# Fitting a nanobody to a mixed aromatic and charged surface

The site considered here, on a DUF6194 domain-containing protein from Pseudomonadota, places aromatic side chains beside acidic loops and lysines. A binder must cover the nonpolar surfaces without burying charges that have no partner. We judge by computation whether each change strengthens, weakens or maintains binding, and the structures too are modelled rather than measured.

Target sequence: MEMALNDIRDWIQTALQDVEVDDSTADLYFFTGNDAKFPFATIVTHDDDHDSSSQLNREGIYRLNFPTDKETFQSLFPGIRGKADLQKASFNHQASDAFFPHPIYGAMRWVSVVNPDFVWPECKTLLARAREIRELRPTSW

Starting nanobody: QVQLVESGGGLVQAGGSLRLSCAASGSSSIRLYEGWYRQAPGKQRELVAAILMFRKIRYADSVKGRFTLSRDNAKNTVYLQMNSLKPEDTAVYYCNVEGEGEYWGQGTQVTVSS

Numbering is sequential along each chain, not by an antibody scheme. All changes are in the binder, and each candidate is made from, and compared with, the running best.

## 1. p.Tyr33Ser

The change p.Tyr33Ser is predicted to be damaging. In CDR1, Tyr33 lies against target Lys37 and Phe38. Serine hydrogen-bonds to the lysine and still touches Phe38, but probably cannot replace the ring's broad surface. Binder Arg58 also loses its salt bridge to target Asp22. The starting design remains the running best.

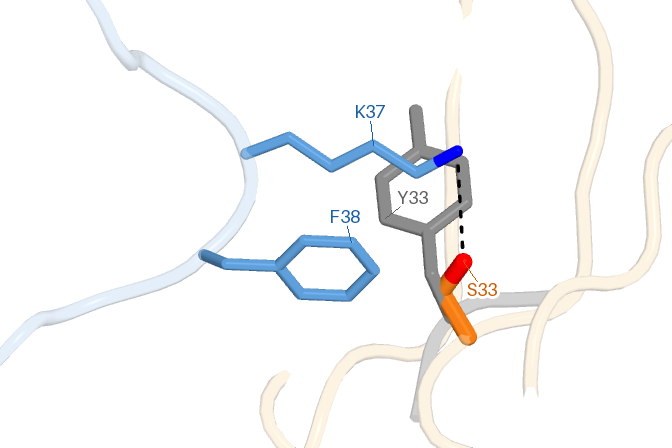
The p.Tyr33Ser change beside target Lys37 and Phe38, with the old side chain gray, the new one orange and target residues blue. In every panel, a dashed line is a polar contact in that particular model; the text goes by what most predictions agree on, which may be fewer bonds.

## 2. p.Leu32Phe

With p.Leu32Phe, the modelled interface improves. This CDR1 leucine meets target Phe38, Tyr105, Met108 and Trp141; phenylalanine keeps these and adds Pro39 and Trp110. The larger ring plausibly fills this hydrophobic patch more completely. Binder Arg55 also gains a salt bridge to target Asp27, although binder Phe54 gives up several contacts. Phe32 is carried forward.

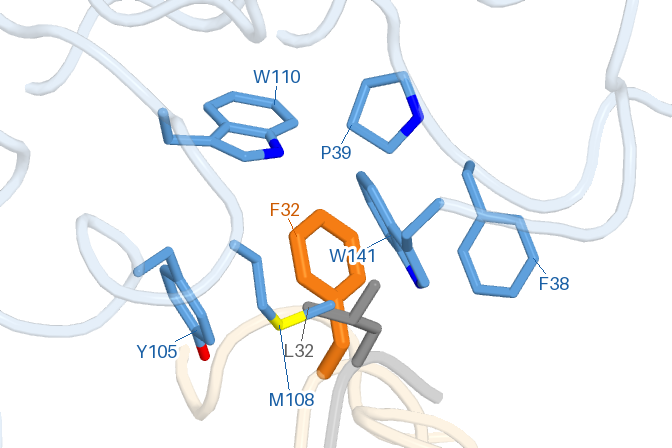
The p.Leu32Phe change among target Phe38, Pro39, Tyr105, Met108, Trp110 and Trp141.

## 3. p.Tyr33Glu

The change p.Tyr33Glu is predicted to be severely damaging. Tyr33 now rests on target Lys37, which might seem to invite an acid, but no reliable binding arrangement emerges. Opposite charge apparently cannot substitute for the ring, and tyrosine stays.

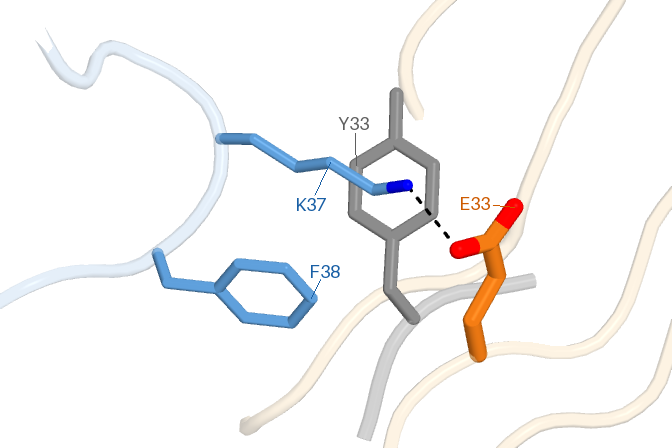
The p.Tyr33Glu change near target Lys37 and Phe38.

## 4. p.Tyr33Lys

Under p.Tyr33Lys, the modelled interface deteriorates sharply. The complex cannot be placed with confidence, so new contacts are unknown. Lysine removes the ring that lay on target Lys37 and may also repel that residue. The change is dropped.

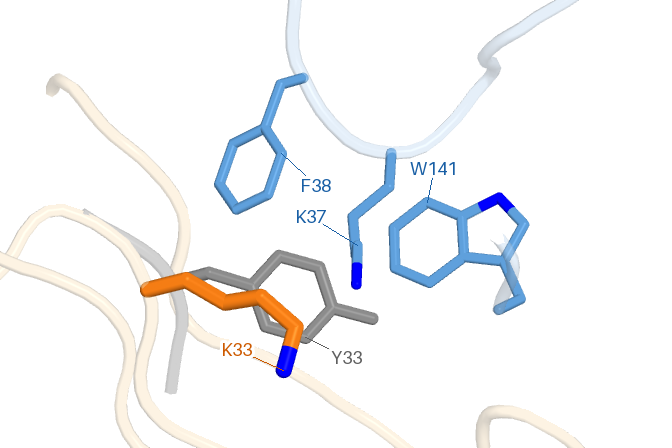
The p.Tyr33Lys change near target Lys37, Phe38 and Trp141.

## 5. p.Tyr33Phe

The change p.Tyr33Phe is predicted to be highly damaging. Only the hydroxyl is removed, and the ring still meets target Lys37, so the local contacts do not explain the result. Nearby, binder Phe32 loses target Trp110 and Trp141, suggesting that CDR1 sits differently. Tyr33 is retained.

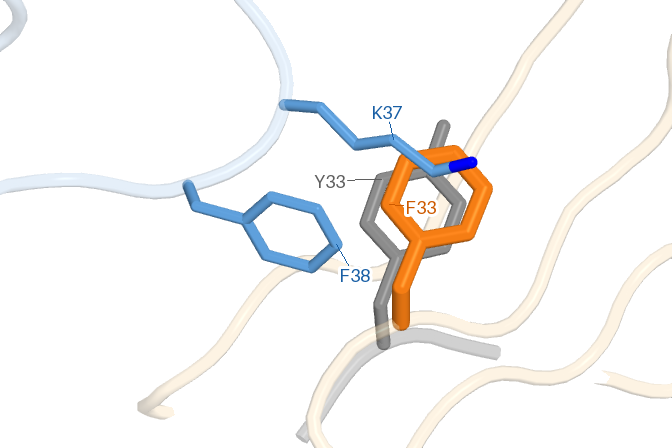
The p.Tyr33Phe change beside target Lys37 and Phe38.

## 6. p.Tyr33His

With p.Tyr33His, the modelled interface deteriorates greatly. Histidine offers a smaller, polar ring in place of the one against target Lys37, and no dependable model of the complex results. Together with phenylalanine, this suggests that aromaticity alone is insufficient. The running best stands.

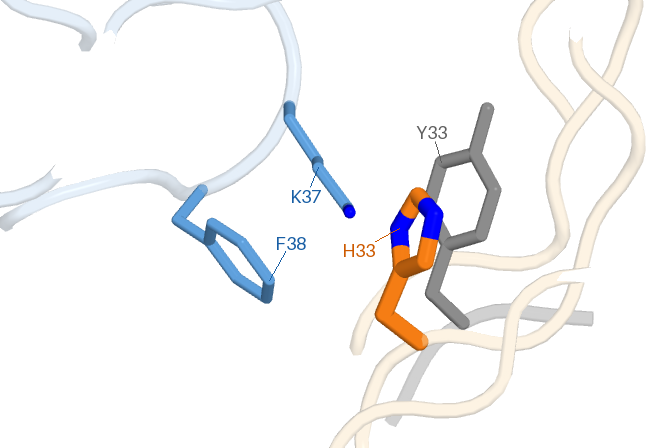
The p.Tyr33His change near target Lys37 and Phe38.

## 7. p.Phe32Tyr

The change p.Phe32Tyr is predicted to be severely damaging. Tyrosine keeps target Tyr105 and Met108 but loses Phe38, Pro39, Trp110 and Trp141. Its hydroxyl probably finds neither room nor a partner in the hydrophobic patch, and burying an unpaired polar group is costly. Phe32 stays.

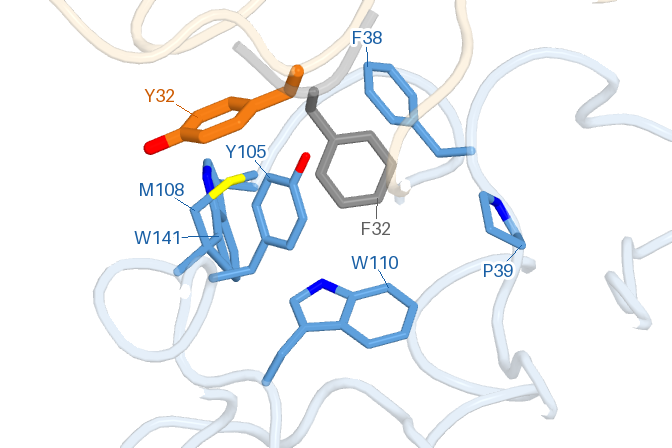
The p.Phe32Tyr change with target Phe38, Pro39, Tyr105, Met108, Trp110 and Trp141.

## 8. p.Arg55Asn

After p.Arg55Asn, the modelled interface deteriorates. In CDR2, Arg55 forms salt bridges with target Asp27, Asp48 and Asp51, lies against Val44 and hydrogen-bonds to the His46 backbone. Asparagine makes only a hydrogen bond to target His50. Losing the acidic partners seems to outweigh any relief from repulsion by nearby target Arg63, and arginine is kept.

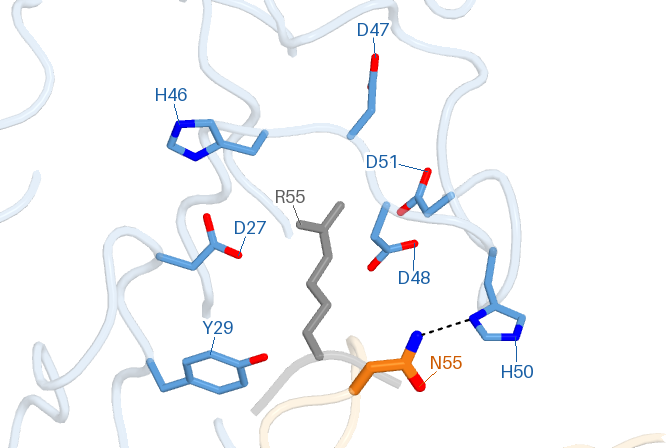
The p.Arg55Asn change with target Asp27, Tyr29, His46, Asp47, Asp48, His50 and Asp51.

## 9. p.Arg31Glu

The change p.Arg31Glu is predicted to be damaging. Arg31, in CDR1, hydrogen-bonds through its backbone to target Tyr105. Glutamate has no lasting contact, the binder shifts, and its Phe32 leaves target Trp110 and Trp141. Since either residue could make a backbone bond, the effect may be indirect, through loop shape or overall charge. Arg31 remains.

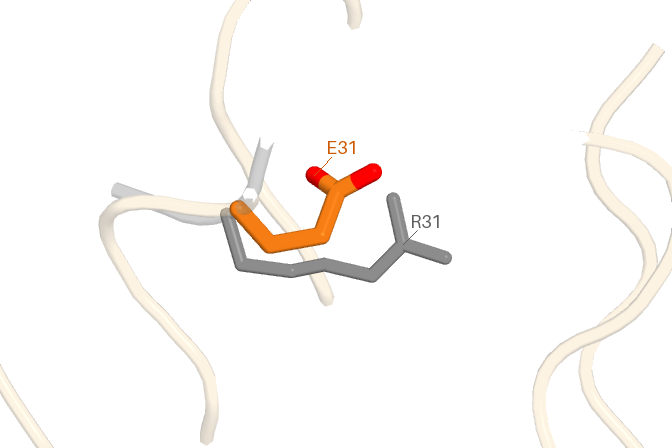
The p.Arg31Glu change, with the old binder overlaid on the new pose and no target residue near enough to draw.

## 10. p.Lys56Tyr

The change p.Lys56Tyr is predicted to be advantageous. This CDR2 lysine forms a salt bridge with target Asp22, hydrogen-bonds to Ser24 and touches Tyr29. Tyrosine hydrogen-bonds to Asp22 and lies against Asp22, Tyr29 and Phe31 of the target. It probably suits this mixed surface by pairing a polar tip with a broad ring. This candidate becomes the running best.

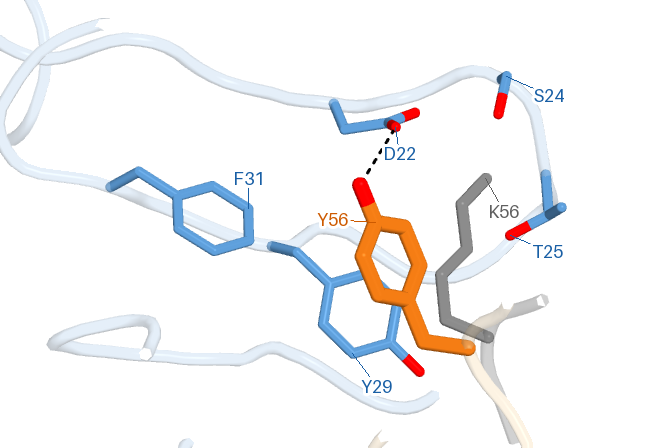
The p.Lys56Tyr change with target Asp22, Ser24, Thr25, Tyr29 and Phe31.

## 11. p.Phe54Ser

The change p.Phe54Ser is predicted to be tolerated. Phe54, in CDR2, has many partners in the starting design but now touches only target His50, as does serine. The ring seems to contribute little at this stage. With no clear gain, the change is not adopted.

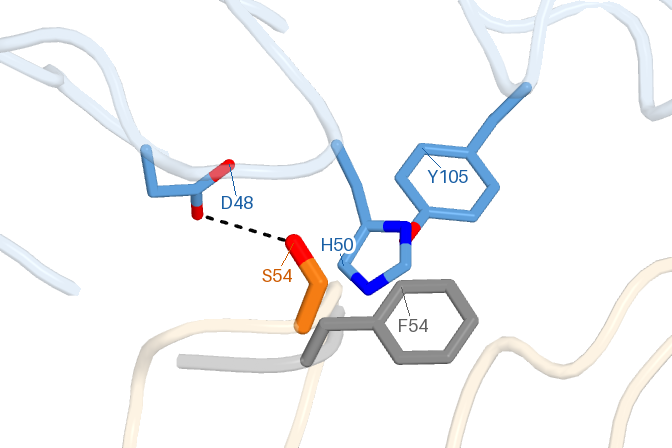
The p.Phe54Ser change near target Asp48, His50 and Tyr105.

## 12. p.Arg58Ser

With p.Arg58Ser, the modelled interface is about as good as before. Arg58, in CDR2, touches target Phe31 and hydrogen-bonds to the Ala36 backbone, whereas serine makes no persistent contact. New framework hydrogen bonds, from binder Tyr37 to target Lys37 and binder Asn73 to target His50, may compensate. The running best keeps arginine.

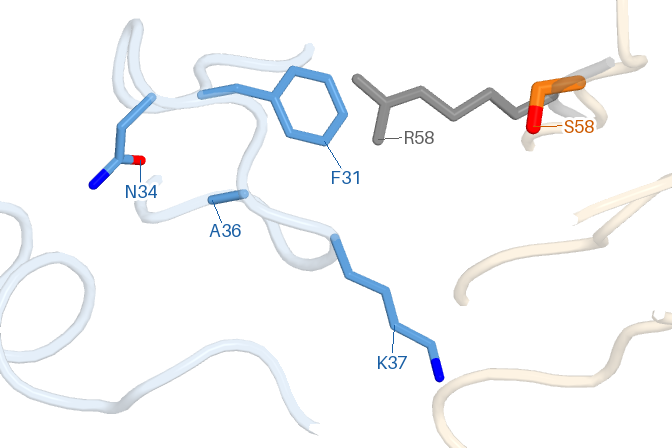
The p.Arg58Ser change near target Phe31, Asn34, Ala36 and Lys37.

## 13. p.Arg58Lys

The change p.Arg58Lys is predicted to be tolerated. Lysine exchanges the contacts with target Phe31 and Ala36 for a hydrogen bond to the target Lys37 backbone. As serine also serves, neither length nor charge appears essential here. Arg58 stays.

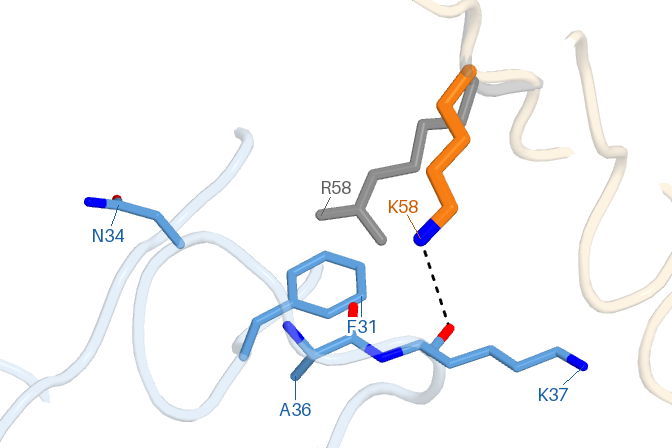
The p.Arg58Lys change near target Phe31, Asn34, Ala36 and Lys37.

## 14. p.Arg55Gly

Following p.Arg55Gly, the modelled interface deteriorates drastically. Glycine removes the side chain that pairs with target Asp27 and Asp48 and touches Val44, and no trustworthy arrangement is found. Added backbone flexibility may compound the loss of charge. The candidate is set aside.

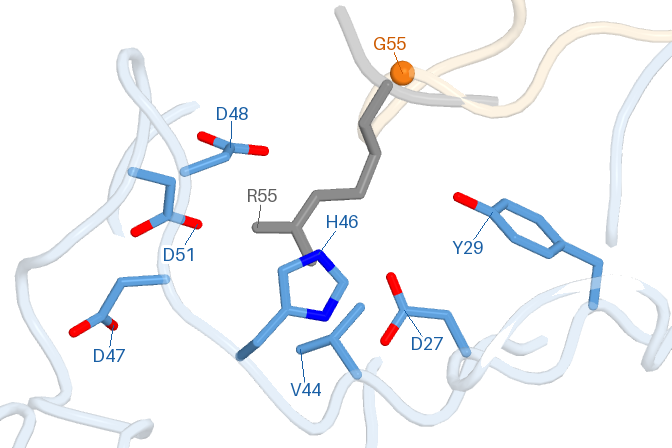
The p.Arg55Gly change with target Asp27, Tyr29, Val44, His46, Asp47, Asp48 and Asp51.

## 15. p.Arg55Ser

The change p.Arg55Ser is predicted to be damaging. A hydrogen bond to target Tyr29 replaces the salt bridges to Asp27 and Asp48, and binder Met53 loses target Trp110. Like asparagine, serine presumably lacks the reach and charge for this acidic cluster. Arg55 is retained.

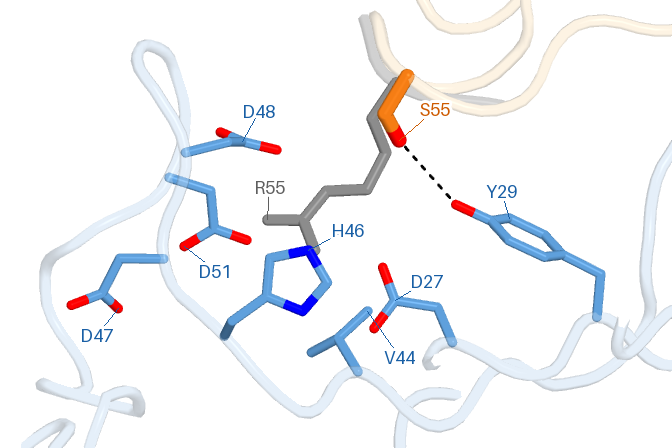
The p.Arg55Ser change with target Asp27, Tyr29, Val44, His46, Asp47, Asp48 and Asp51.

## 16. p.Phe54Leu

With p.Phe54Leu, the modelled interface holds roughly steady. Leucine touches target His50 just as phenylalanine does, while binder Leu52 takes over the target Phe31 contact from binder Tyr56. Position 54 again looks permissive, and the running best is unchanged.

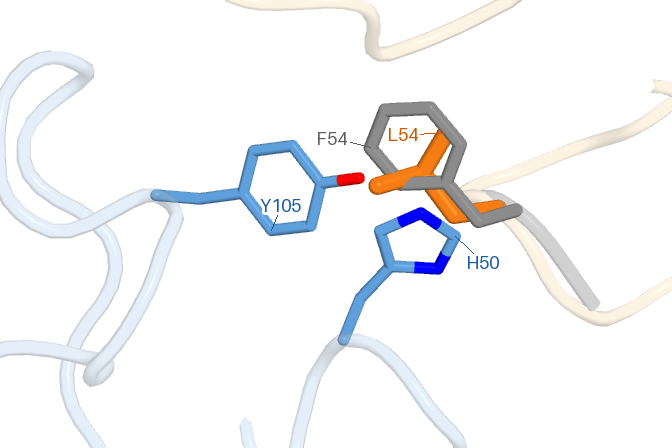
The p.Phe54Leu change near target His50 and Tyr105.

## 17. p.Leu52Gly

The change p.Leu52Gly is predicted to be highly damaging. Leu52 touches only target Pro39, yet without its side chain the complex cannot be modelled convincingly. So modest a contact hardly explains this; leucine may also support the shape of CDR2. It stays.

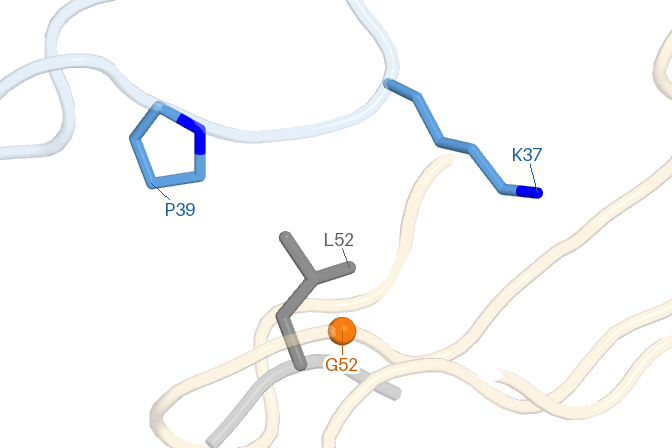
The p.Leu52Gly change near target Lys37 and Pro39.

## 18. p.Glu98Asp

With p.Glu98Asp, the modelled interface improves. Both acids at this CDR3 position touch target Lys37 and Phe38 and form a salt bridge with the lysine. The shorter one may leave room for binder Glu102, which now pairs with that lysine too. Binder Leu52 moves from target Pro39 to Phe31. Asp98 is carried forward.

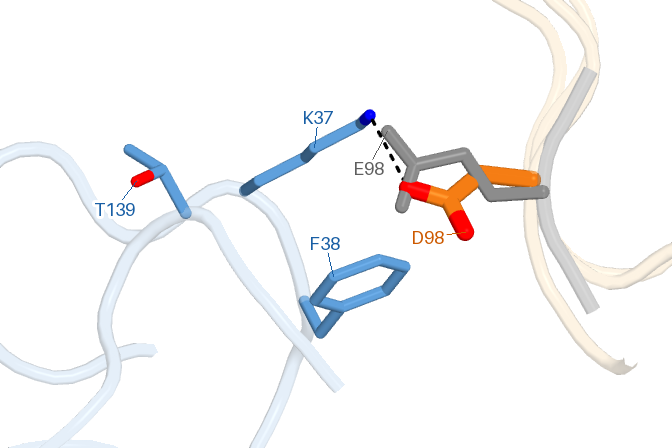
The p.Glu98Asp change near target Lys37, Phe38 and Thr139.

## What the target asks of a binder

The best design overall is p.Leu32Phe/p.Lys56Tyr/p.Glu98Asp, predicted to bind far better than the starting nanobody, with a confidently modelled interface.

Final sequence: QVQLVESGGGLVQAGGSLRLSCAASGSSSIRFYEGWYRQAPGKQRELVAAILMFRYIRYADSVKGRFTLSRDNAKNTVYLQMNSLKPEDTAVYYCNVDGEGEYWGQGTQVTVSS

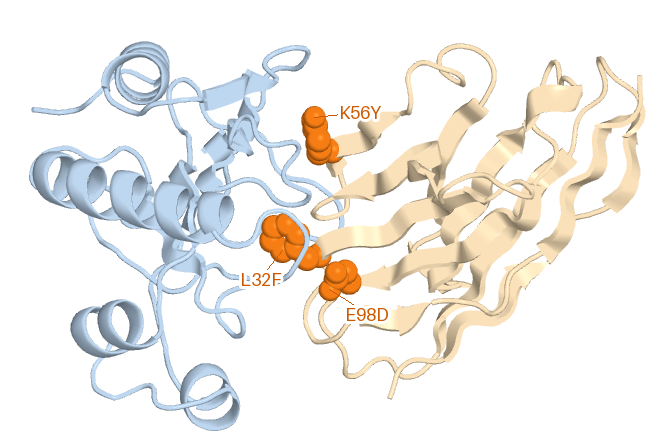
The final complex, with the target pale blue, the binder pale orange and side chains that differ from the start as orange spheres.

The predictions favor a nonpolar ring at binder position 32, set among target Phe38, Pro39, Tyr105, Met108 and Trp110. They favor arginine at 55 for target Asp27, Asp48 and Asp51, and tyrosine at 56 for target Asp22, Tyr29 and Phe31. Around target Lys37, they prefer binder Tyr33 and a short acid at 98, assisted by binder Glu102. Binder positions 54 and 58 accept the alternatives tried.

The same predictions argue against a hydroxyl on the ring at 32, glutamate at 31, glycine at 52, small neutral residues at 55, and every tested replacement of Tyr33, even phenylalanine.